# Mutating a nanobody against 2-iminobutanoate/2-iminopropanoate deaminase

Target, 2-iminobutanoate/2-iminopropanoate deaminase from Atribacterota: MDSIQVVVAGPKNVPYSGALYAGDFIYVSGQVPLDESKQVVGEDIETQTTFVLEKIETLLAKAGANLNHIVKTTVFLTDMKNFSKMNEAYGKKFKDIYPCRSCIEVGQLPAPVLIEIEAIAYFPKK

Starting nanobody (residues numbered sequentially along each chain): EVQLVESGGGLVQAGGSLRLSCVASGIDVSMFSIAWYRQPPGNERDWVATIAFFLIDYADSVKGRFTVSRDNAKNTLYLQMNSLEPEDTATYYCWDINNDIWGQGTLVTVSS

Computed backbone of the complex, before any changes:
Amino acid sequence: MDSIQVVVAGPKNVPYSGALYAGDFIYVSGQVPLDESKQVVGEDIETQTTFVLEKIETLLAKAGANLNHIVKTTVFLTDMKNFSKMNEAYGKKFKDIYPCRSCIEVGQLPAPVLIEIEAIAYFPKK
Amino acid sequence: EVQLVESGGGLVQAGGSLRLSCVASGIDVSMFSIAWYRQPPGNERDWVATIAFFLIDYADSVKGRFTVSRDNAKNTLYLQMNSLEPEDTATYYCWDINNDIWGQGTLVTVSS
């Protein structure tokens, strides 16, 4: 029996899912601030962070979960000088308990963007 | 304090249109993420659309036919439903995603 469920399929012809439900957890692939037309949403880190978290929020919503179920994020930045402004936008999206987090600077992301975020949510089946 | 009230449901023939409203109170909705869900008779709730500050997204089954929008001055969200089909028959809910607050729903019946 397959205990892993696809919540959101990945883009066509790529080897990853958008989100998977396994056990009590939802695993959300790294989201970048590209819209459906592959255009970058926002020129600044605040807008890009907000949009990425909205994408994660929408993926979780398809399973009936929300950002407050997130227990872990990993934040990838192309420039650590953006850390403080990223934190301001990121912090506005969580109301009670902040997720555990790693934040690192990377050499390159798969698109000309400032940020990528992946997440793990705790969402037991009812 | 936070309340969501859906309205605008009713009976409509296939191919017709309806506009649903979701009136929010107790909060300023300019920054909130709201989803539309629907529950067909005898079935589980299905996600229909999300509207957030920067993001609007739709289920594949409604893309091109349904449009979400927001009127911040009226604290109101809209779901414009065009080219309605009998399988669109459902109770439609709006959901304040991060506060986990649901409206009571409005029934849409699409007759063939």

Every structure and outcome here reflects a computational prediction of the interface, not a laboratory measurement.

## Phe53→His and Asn98→Tyr

The first candidate carried two mutations. The nanobody's Phe53, in CDR2, hydrogen-bonded through its backbone to target Glu54. Asn98, in CDR3, hydrogen-bonded to target Glu57, Leu67 and Asn68. With Phe53→His and Asn98→Tyr, predicted binding rose over the starting design, and this candidate became the baseline.

His53 kept the backbone bond. Tyr98 held on to target Asn68, gave up Glu57 and Leu67, and lay against Lys95, while the nanobody's Lys63 lost a salt bridge to target Glu36. An aromatic ring can pack well along a lysine's hydrocarbon stem, but either mutation could have supplied the gain.

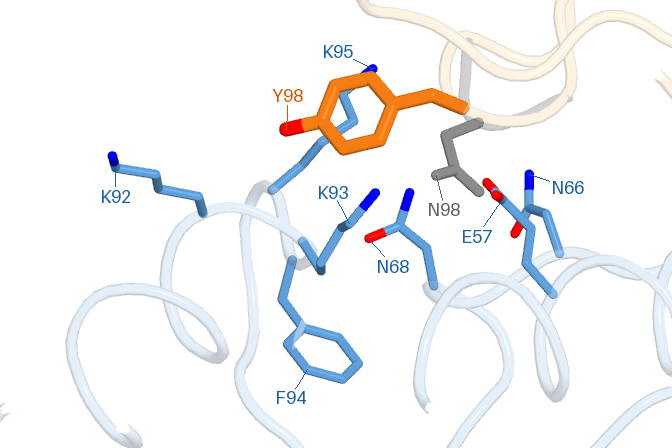
Asn98→Tyr near target Glu57, Asn68 and Lys95, with the old side chain in gray, the new one in orange and target residues in blue. Only one of the repeated predictions is pictured each time, with dashes for its possible hydrogen bonds; the text follows the consensus of the predictions, so the two can differ.

## Phe54→Asp and Asn99→Val

The nanobody's Phe54, in CDR2, rested on target Val41 and on the helix residues Thr47, Thr50, Phe51 and Glu54. Asn99, in CDR3, hydrogen-bonded to target Lys95. Together, Phe54→Asp and Asn99→Val pushed predicted binding sharply downward.

The complex could no longer be modelled with confidence. Removing both a well-packed ring and a polar partner for the lysine may have loosened both loops at once.

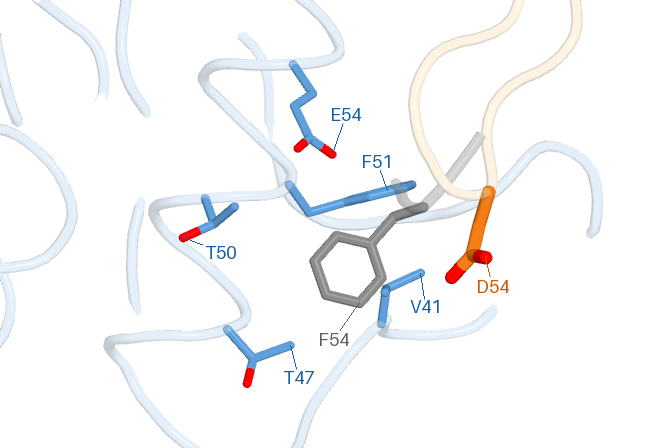
Phe54→Asp with target Val41, Thr47, Thr50, Phe51 and Glu54.

## Ile97→Thr

Ile97, in CDR3, packed against target Glu57, Ala61 and Asn66, and its backbone hydrogen-bonded to Asn66. Ile97→Thr left predicted affinity about the same, so the baseline stood.

Thr97 kept the backbone bond and exchanged the packing for a hydrogen bond to target Glu57. The polar gain may have roughly paid for the lost nonpolar contact.

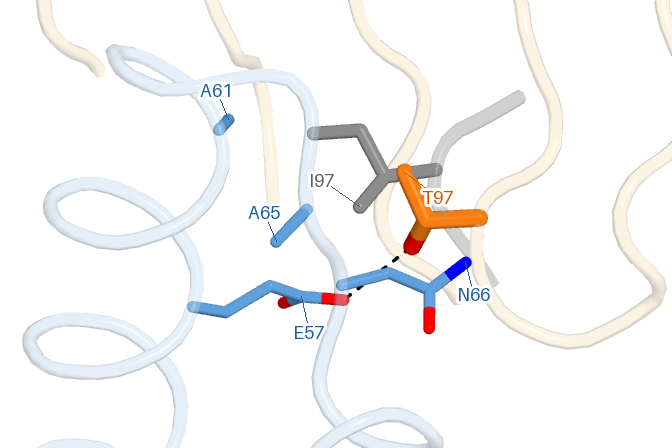
Ile97→Thr with target Glu57, Ala61, Ala65 and Asn66.

## Thr50→Leu and Ile97→Phe

The nanobody's Thr50, in CDR2, leaned on target Thr58, while Ile97 sat against target Glu57, Ala61 and Asn66. With Thr50→Leu and Ile97→Phe, predicted binding stayed level with the baseline, and neither was kept.

Leu50 touched target Glu57 instead of Thr58. Phe97 covered the same residues as isoleucine, with its backbone bond moved to target Asn68. The nanobody's Leu55 lost contact with target Thr58, so the added bulk seems to have rearranged the interface without improving it.

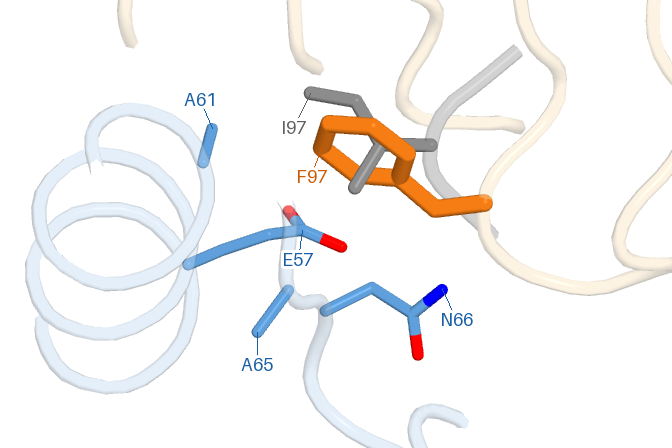
Ile97→Phe with target Glu57, Ala61, Ala65 and Asn66.

## Asp100→Tyr

Asp100, in CDR3, only grazed Asn66 in a target loop. Asp100→Tyr pushed predicted binding downward and was dropped.

Tyr100 hydrogen-bonded to the backbone of target Gly64, but the nanobody's framework Tyr37 lost its own bond to that glycine, and its Phe54 left target Val41. The new bond thus only replaced an existing one. Aspartate may also have helped shape CDR3, a role that target contacts would not reveal.

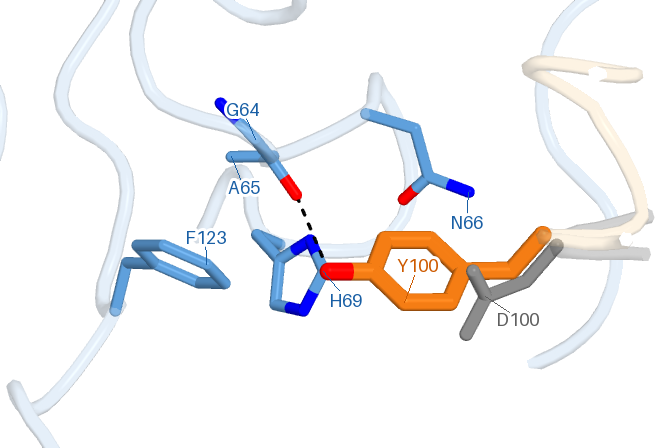
Asp100→Tyr with target Gly64, Ala65, Asn66, His69 and Phe123.

## Phe54→Asp

This candidate changed only the nanobody's Phe54, the ring lying on target Val41, Thr47, Thr50, Phe51 and Glu54. Phe54→Asp lowered predicted affinity, and phenylalanine stayed.

Asp54 made no lasting contact, and the neighboring Ala52 lost its packing on target Glu54. A short carboxylate probably cannot cover this largely uncharged patch and may be repelled by the glutamate. The loss was smaller than when Asn99→Val accompanied it, which suggests that valine had added damage of its own.

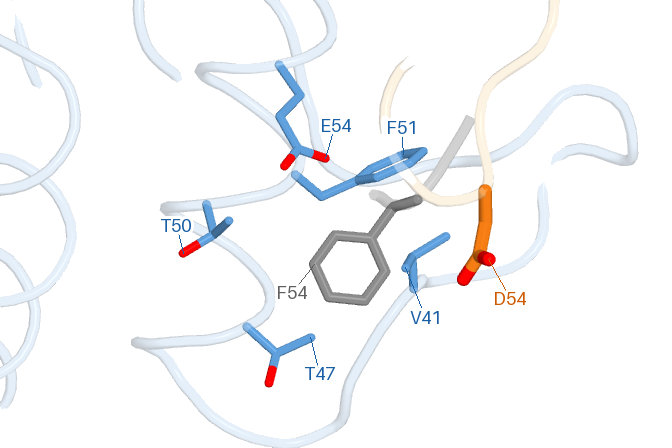
Phe54→Asp with target Val41, Thr47, Thr50, Phe51 and Glu54.

## Ile97→Val

The nanobody's Ile97, packed on target Glu57, Ala61 and Asn66, was shortened by one carbon. With Ile97→Val, predicted binding rose, and this candidate became the new baseline.

Val97 kept the same packing partners and the backbone bond to target Asn66, so the contacts do not explain the gain. Valine may simply fit with less strain than isoleucine while offering the nonpolar surface that threonine partly lacks.

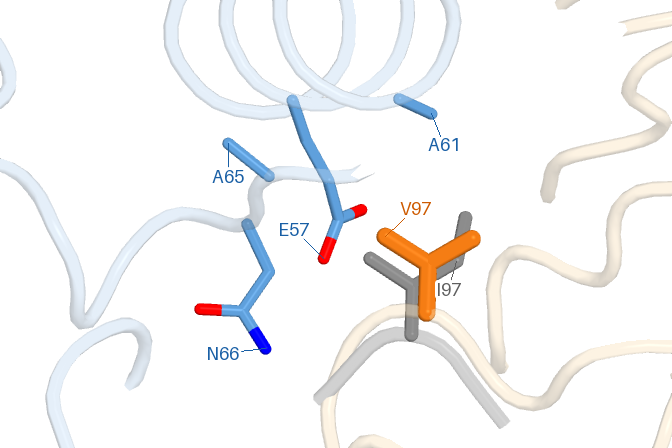
Ile97→Val with target Glu57, Ala61, Ala65 and Asn66.

## Phe54→His

The nanobody's Phe54 still spanned the target patch from Val41 to Glu54. Phe54→His moved predicted binding neither up nor down to any real extent, and was not adopted.

His54 packed only on target Phe51 and Glu54, but added a side-chain hydrogen bond to that glutamate. Unlike aspartate, histidine retains a flat ring, and its new bond may have offset the smaller footprint.

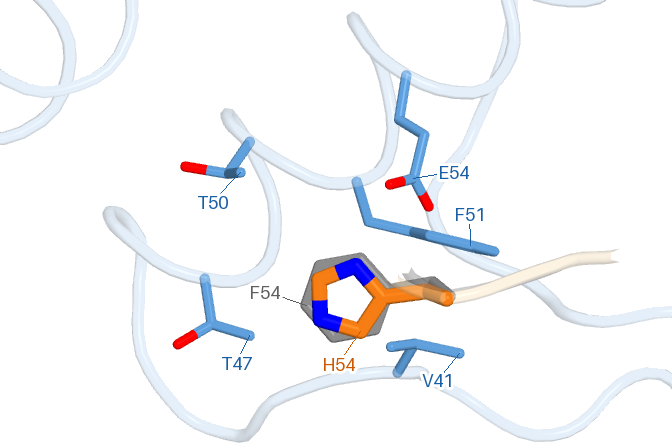
Phe54→His with target Val41, Thr47, Thr50, Phe51 and Glu54.

## His53→Lys and Ile56→Asn

In CDR2, His53 made a backbone hydrogen bond to target Glu54, and Ile56 just brushed target Glu36. His53→Lys with Ile56→Asn greatly lowered predicted affinity, and both were discarded.

Lys53 kept the backbone bond but formed no salt bridge, and Asn56 had no stable partner. The nanobody's Tyr37 lost its bond to the backbone of target Lys62, and its Phe54 left target Val41. These changes hardly account for so large a drop; one possibility is that Ile56 supported the loop from within.

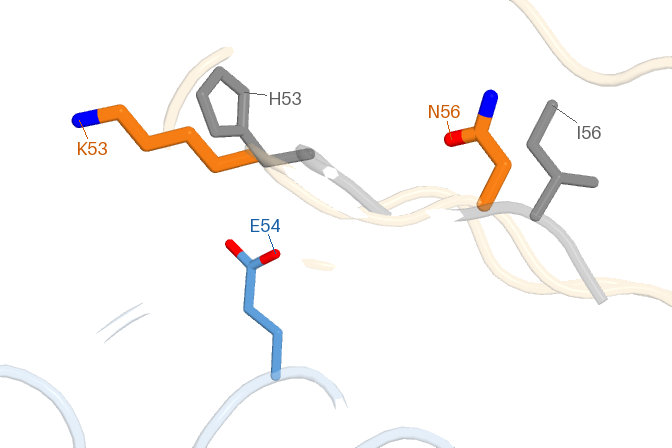
His53→Lys and Ile56→Asn with target Glu54.

## Ala52→Gly and Tyr98→Lys

Ala52, in CDR2, packed on target Glu54, and the nanobody's Tyr98 lay against target Lys93 and Lys95. With Ala52→Gly and Tyr98→Lys, predicted binding was essentially flat, so the baseline remained.

Gly52 scarcely reached the glutamate. Lys98 hydrogen-bonded to target Asn68 and to the backbone of Lys92. Those bonds may have compensated for lost packing, although the separate effects of the mutations are unknown.

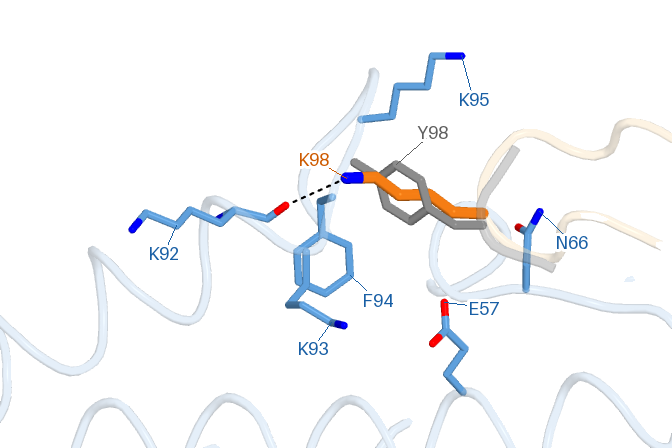
Tyr98→Lys with target Glu57, Asn66 and Lys92 through Lys95.

## Ser33→Asn and Asp100→Ser

Ser33, in CDR1, touched and hydrogen-bonded to target Glu57, while the nanobody's Asp100 lay at the fringe, near target Asn66. Ser33→Asn and Asp100→Ser drove predicted binding far downward, and neither was retained.

Both new residues kept the old contacts. Elsewhere, the nanobody's Tyr37 lost its bond to target Lys62, and its Trp95 left target Ala65. The larger asparagine may have shifted the binding position, or losing aspartate may have unsettled CDR3, but the contacts do not decide between these.

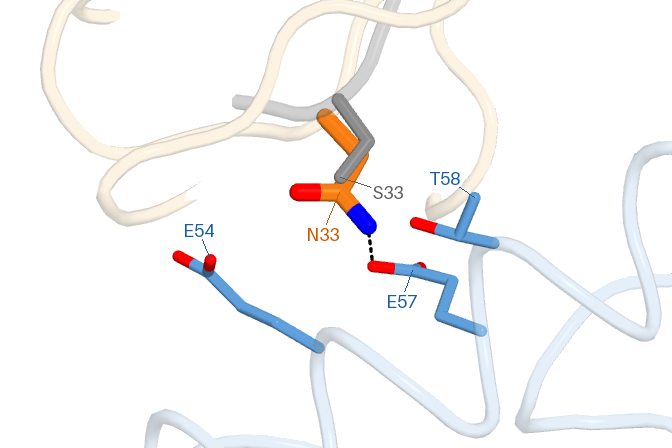
Ser33→Asn with target Glu54, Glu57 and Thr58.

## Thr50→Asn and Tyr98→Gln

The nanobody's Thr50 rested on target Thr58, and its Tyr98 on target Lys93 and Lys95. Thr50→Asn with Tyr98→Gln reduced predicted affinity, leaving the baseline in place.

Asn50 added a hydrogen bond to target Thr58, and Gln98 touched target Lys95 but not Lys93. The nanobody's Tyr37, Phe54 and Trp95 also lost contacts. New interactions, including a restored salt bridge from its Lys63 to target Glu36, apparently did not make up for these losses.

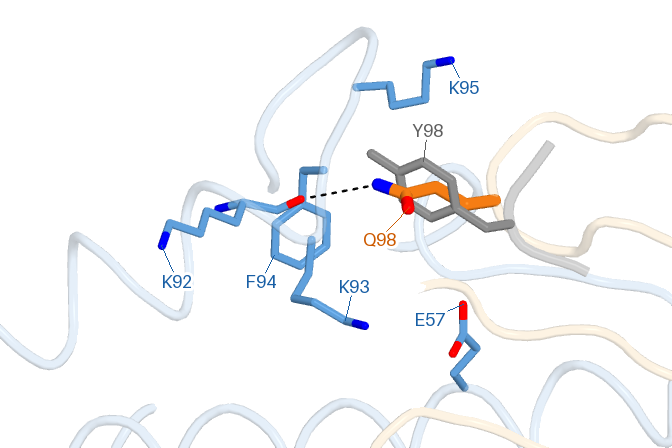
Tyr98→Gln with target Glu57 and Lys92 through Lys95.

## Asp57→Glu and Asp100→Thr

The nanobody's Asp57, in CDR2, formed a salt bridge with target Lys62 while lying near the like-charged target Glu36. Asp100 had only slight contact with target Asn66. With Asp57→Glu and Asp100→Thr, predicted binding fell far below the baseline, and both were set aside.

No reliable bound arrangement emerged. A longer acid could have disturbed the salt bridge or come closer to target Glu36. However, every candidate that replaced Asp100 had lost ground, so Glu57 in the nanobody could not be singled out.

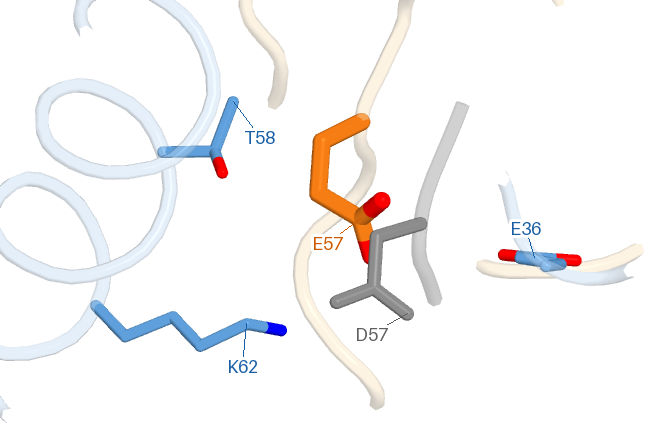
Asp57→Glu with target Glu36, Thr58 and Lys62.

## Ser33→Thr and Leu55→Ile

The nanobody's Ser33 hydrogen-bonded to target Glu57, and its Leu55, in CDR2, packed on target Phe51, Lys55 and Thr58. Ser33→Thr and Leu55→Ile pushed predicted binding upward, and both entered the baseline.

Thr33 preserved the interaction with the glutamate. Ile55 kept leucine's partners and added packing and a backbone hydrogen bond to target Glu54. Both new side chains branch close to the backbone, which may have steadied the loops against the helix, though neither was tested alone.

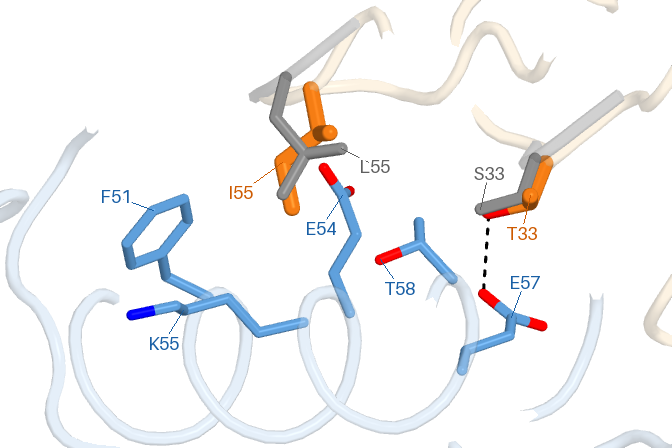
Leu55→Ile and Ser33→Thr with target Phe51, Glu54, Lys55, Glu57 and Thr58.

## Phe32→Tyr and Phe54→Tyr

Phe32, in CDR1, had no consistent contact with the target. The nanobody's Phe54 now packed on target Val41, Thr47, Phe51 and Glu54. Phe32→Tyr with Phe54→Tyr left predicted affinity about where it was, and the baseline held.

Tyr32 likewise stayed out of the interface. Tyr54 lost target Thr47 but kept the rest, so neither added hydroxyl seems to have found a useful partner.

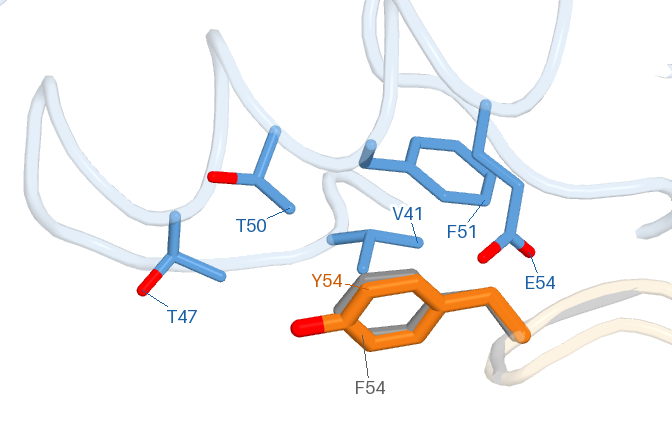
Phe54→Tyr with target Val41, Thr47, Thr50, Phe51 and Glu54.

## Phe54→Tyr

The next candidate altered only the nanobody's Phe54, which covered target Val41, Thr47, Phe51 and Glu54. With Phe54→Tyr, predicted binding was level with the baseline, and phenylalanine was retained.

Tyr54 made the same contacts as in the paired candidate, suggesting that Phe32→Tyr had been neutral too. Together with the histidine and aspartate results, this pointed to the aromatic ring as the feature that mattered.

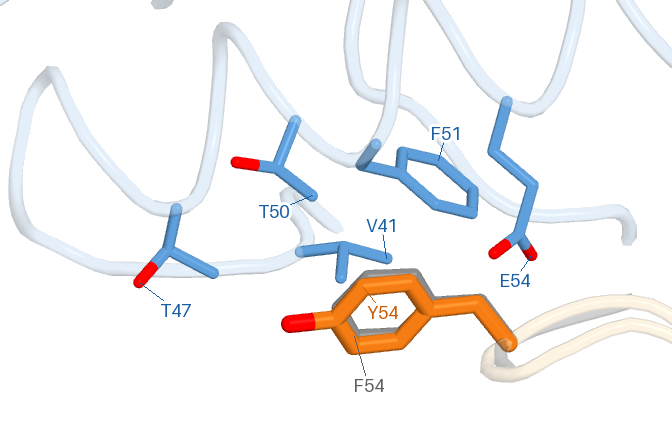
Phe54→Tyr with target Val41, Thr47, Thr50, Phe51 and Glu54.

## Thr33→Gln

The nanobody's Thr33 packed against target Glu57 and hydrogen-bonded to it. Thr33→Gln sent predicted binding steeply downward and was not kept.

Gln33 packed on and hydrogen-bonded to both target Glu57 and Thr58. Meanwhile, the nanobody's Ile55 lost target Thr58, and its Tyr37 lost the bond to target Lys62. The long side chain probably crowded its neighbors off the helix, which would also fit the earlier asparagine result. More contacts at one position did not make a better interface.

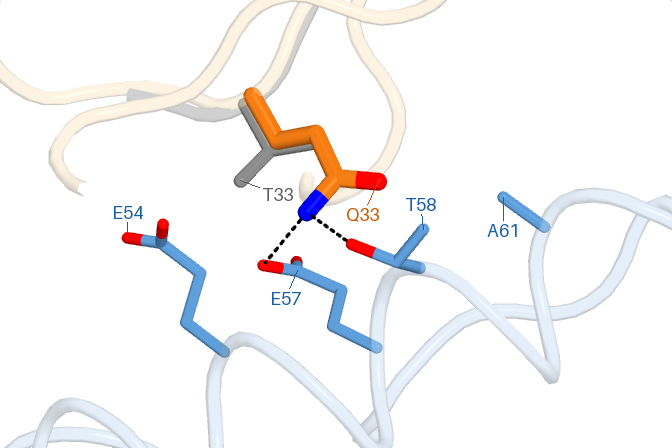
Thr33→Gln with target Glu54, Glu57, Thr58 and Ala61.

## Ala52→Gly and Ile55→Val

The nanobody's Ala52 touched target Glu54, and its Ile55 packed on target Phe51, Glu54, Lys55 and Thr58. Ala52→Gly with Ile55→Val kept predicted affinity roughly unchanged, so the baseline stayed.

Gly52 drew away from the glutamate, and Val55 no longer reached target Lys55, while the nanobody's Phe54 regained target Thr50. Valine shares isoleucine's branching and kept the backbone bond to target Glu54, which may explain the tolerance.

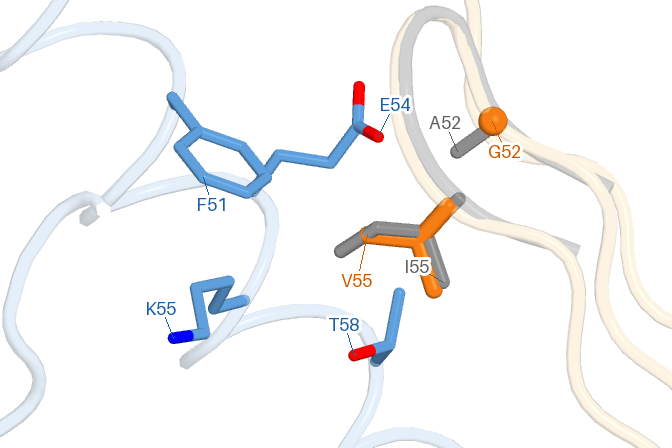
Ile55→Val and Ala52→Gly with target Phe51, Glu54, Lys55 and Thr58.

## The resulting design and what the target favors

The best design carried Ser33→Thr, Phe53→His, Leu55→Ile, Ile97→Val and Asn98→Tyr. Its interface was modelled with confidence, and its predicted binding was far better than that of the starting nanobody.

Final sequence: EVQLVESGGGLVQAGGSLRLSCVASGIDVSMFTIAWYRQPPGNERDWVATIAHFIIDYADSVKGRFTVSRDNAKNTLYLQMNSLEPEDTATYYCWDVYNDIWGQGTLVTVSS

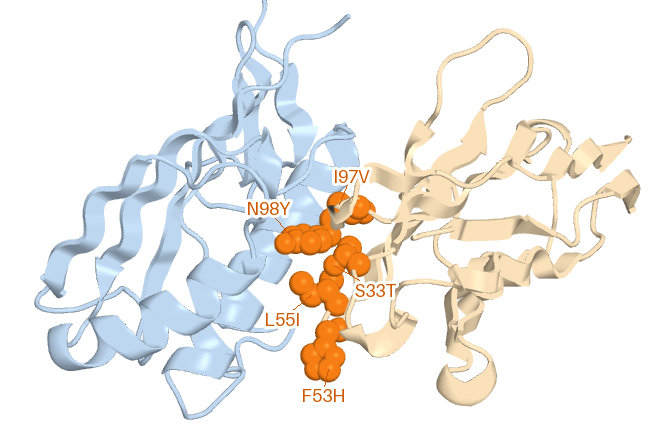
The whole final complex, with the target in pale blue, the nanobody in pale orange and side chains that differ from the start as orange spheres.

The predictions favored a close fit along the target helix from Thr47 to Lys62. Nanobody position 54 needed an aromatic ring over target Phe51, with phenylalanine, tyrosine and histidine performing similarly. Position 55 suited a branched nonpolar residue, and the backbone at positions 53 to 55 bonded to target Glu54. Position 33 suited a small hydroxyl side chain facing target Glu57, and the nanobody's Asp57 paired with target Lys62.

Around the end of that helix, framework Tyr37 bonded to the target backbone, while the nanobody's Trp47 and Trp95 supplied packing. Valine was the preferred residue at position 97, against target Ala61 and Asn66. The nanobody's Tyr98 and Asn99 engaged target Lys95, although lysine at 98 was tolerated in one paired candidate.

The predictions argued against aspartate at nanobody position 54, glutamine and possibly asparagine at 33, and replacing Asp100 despite its slight contact. Changes to Ile56, Asp57 and Asn99 appeared only in pairs that fared much worse, so they call for caution. Overall, the modelled target favored modest adjustments of shape over new hydrogen bonds that displaced existing contacts.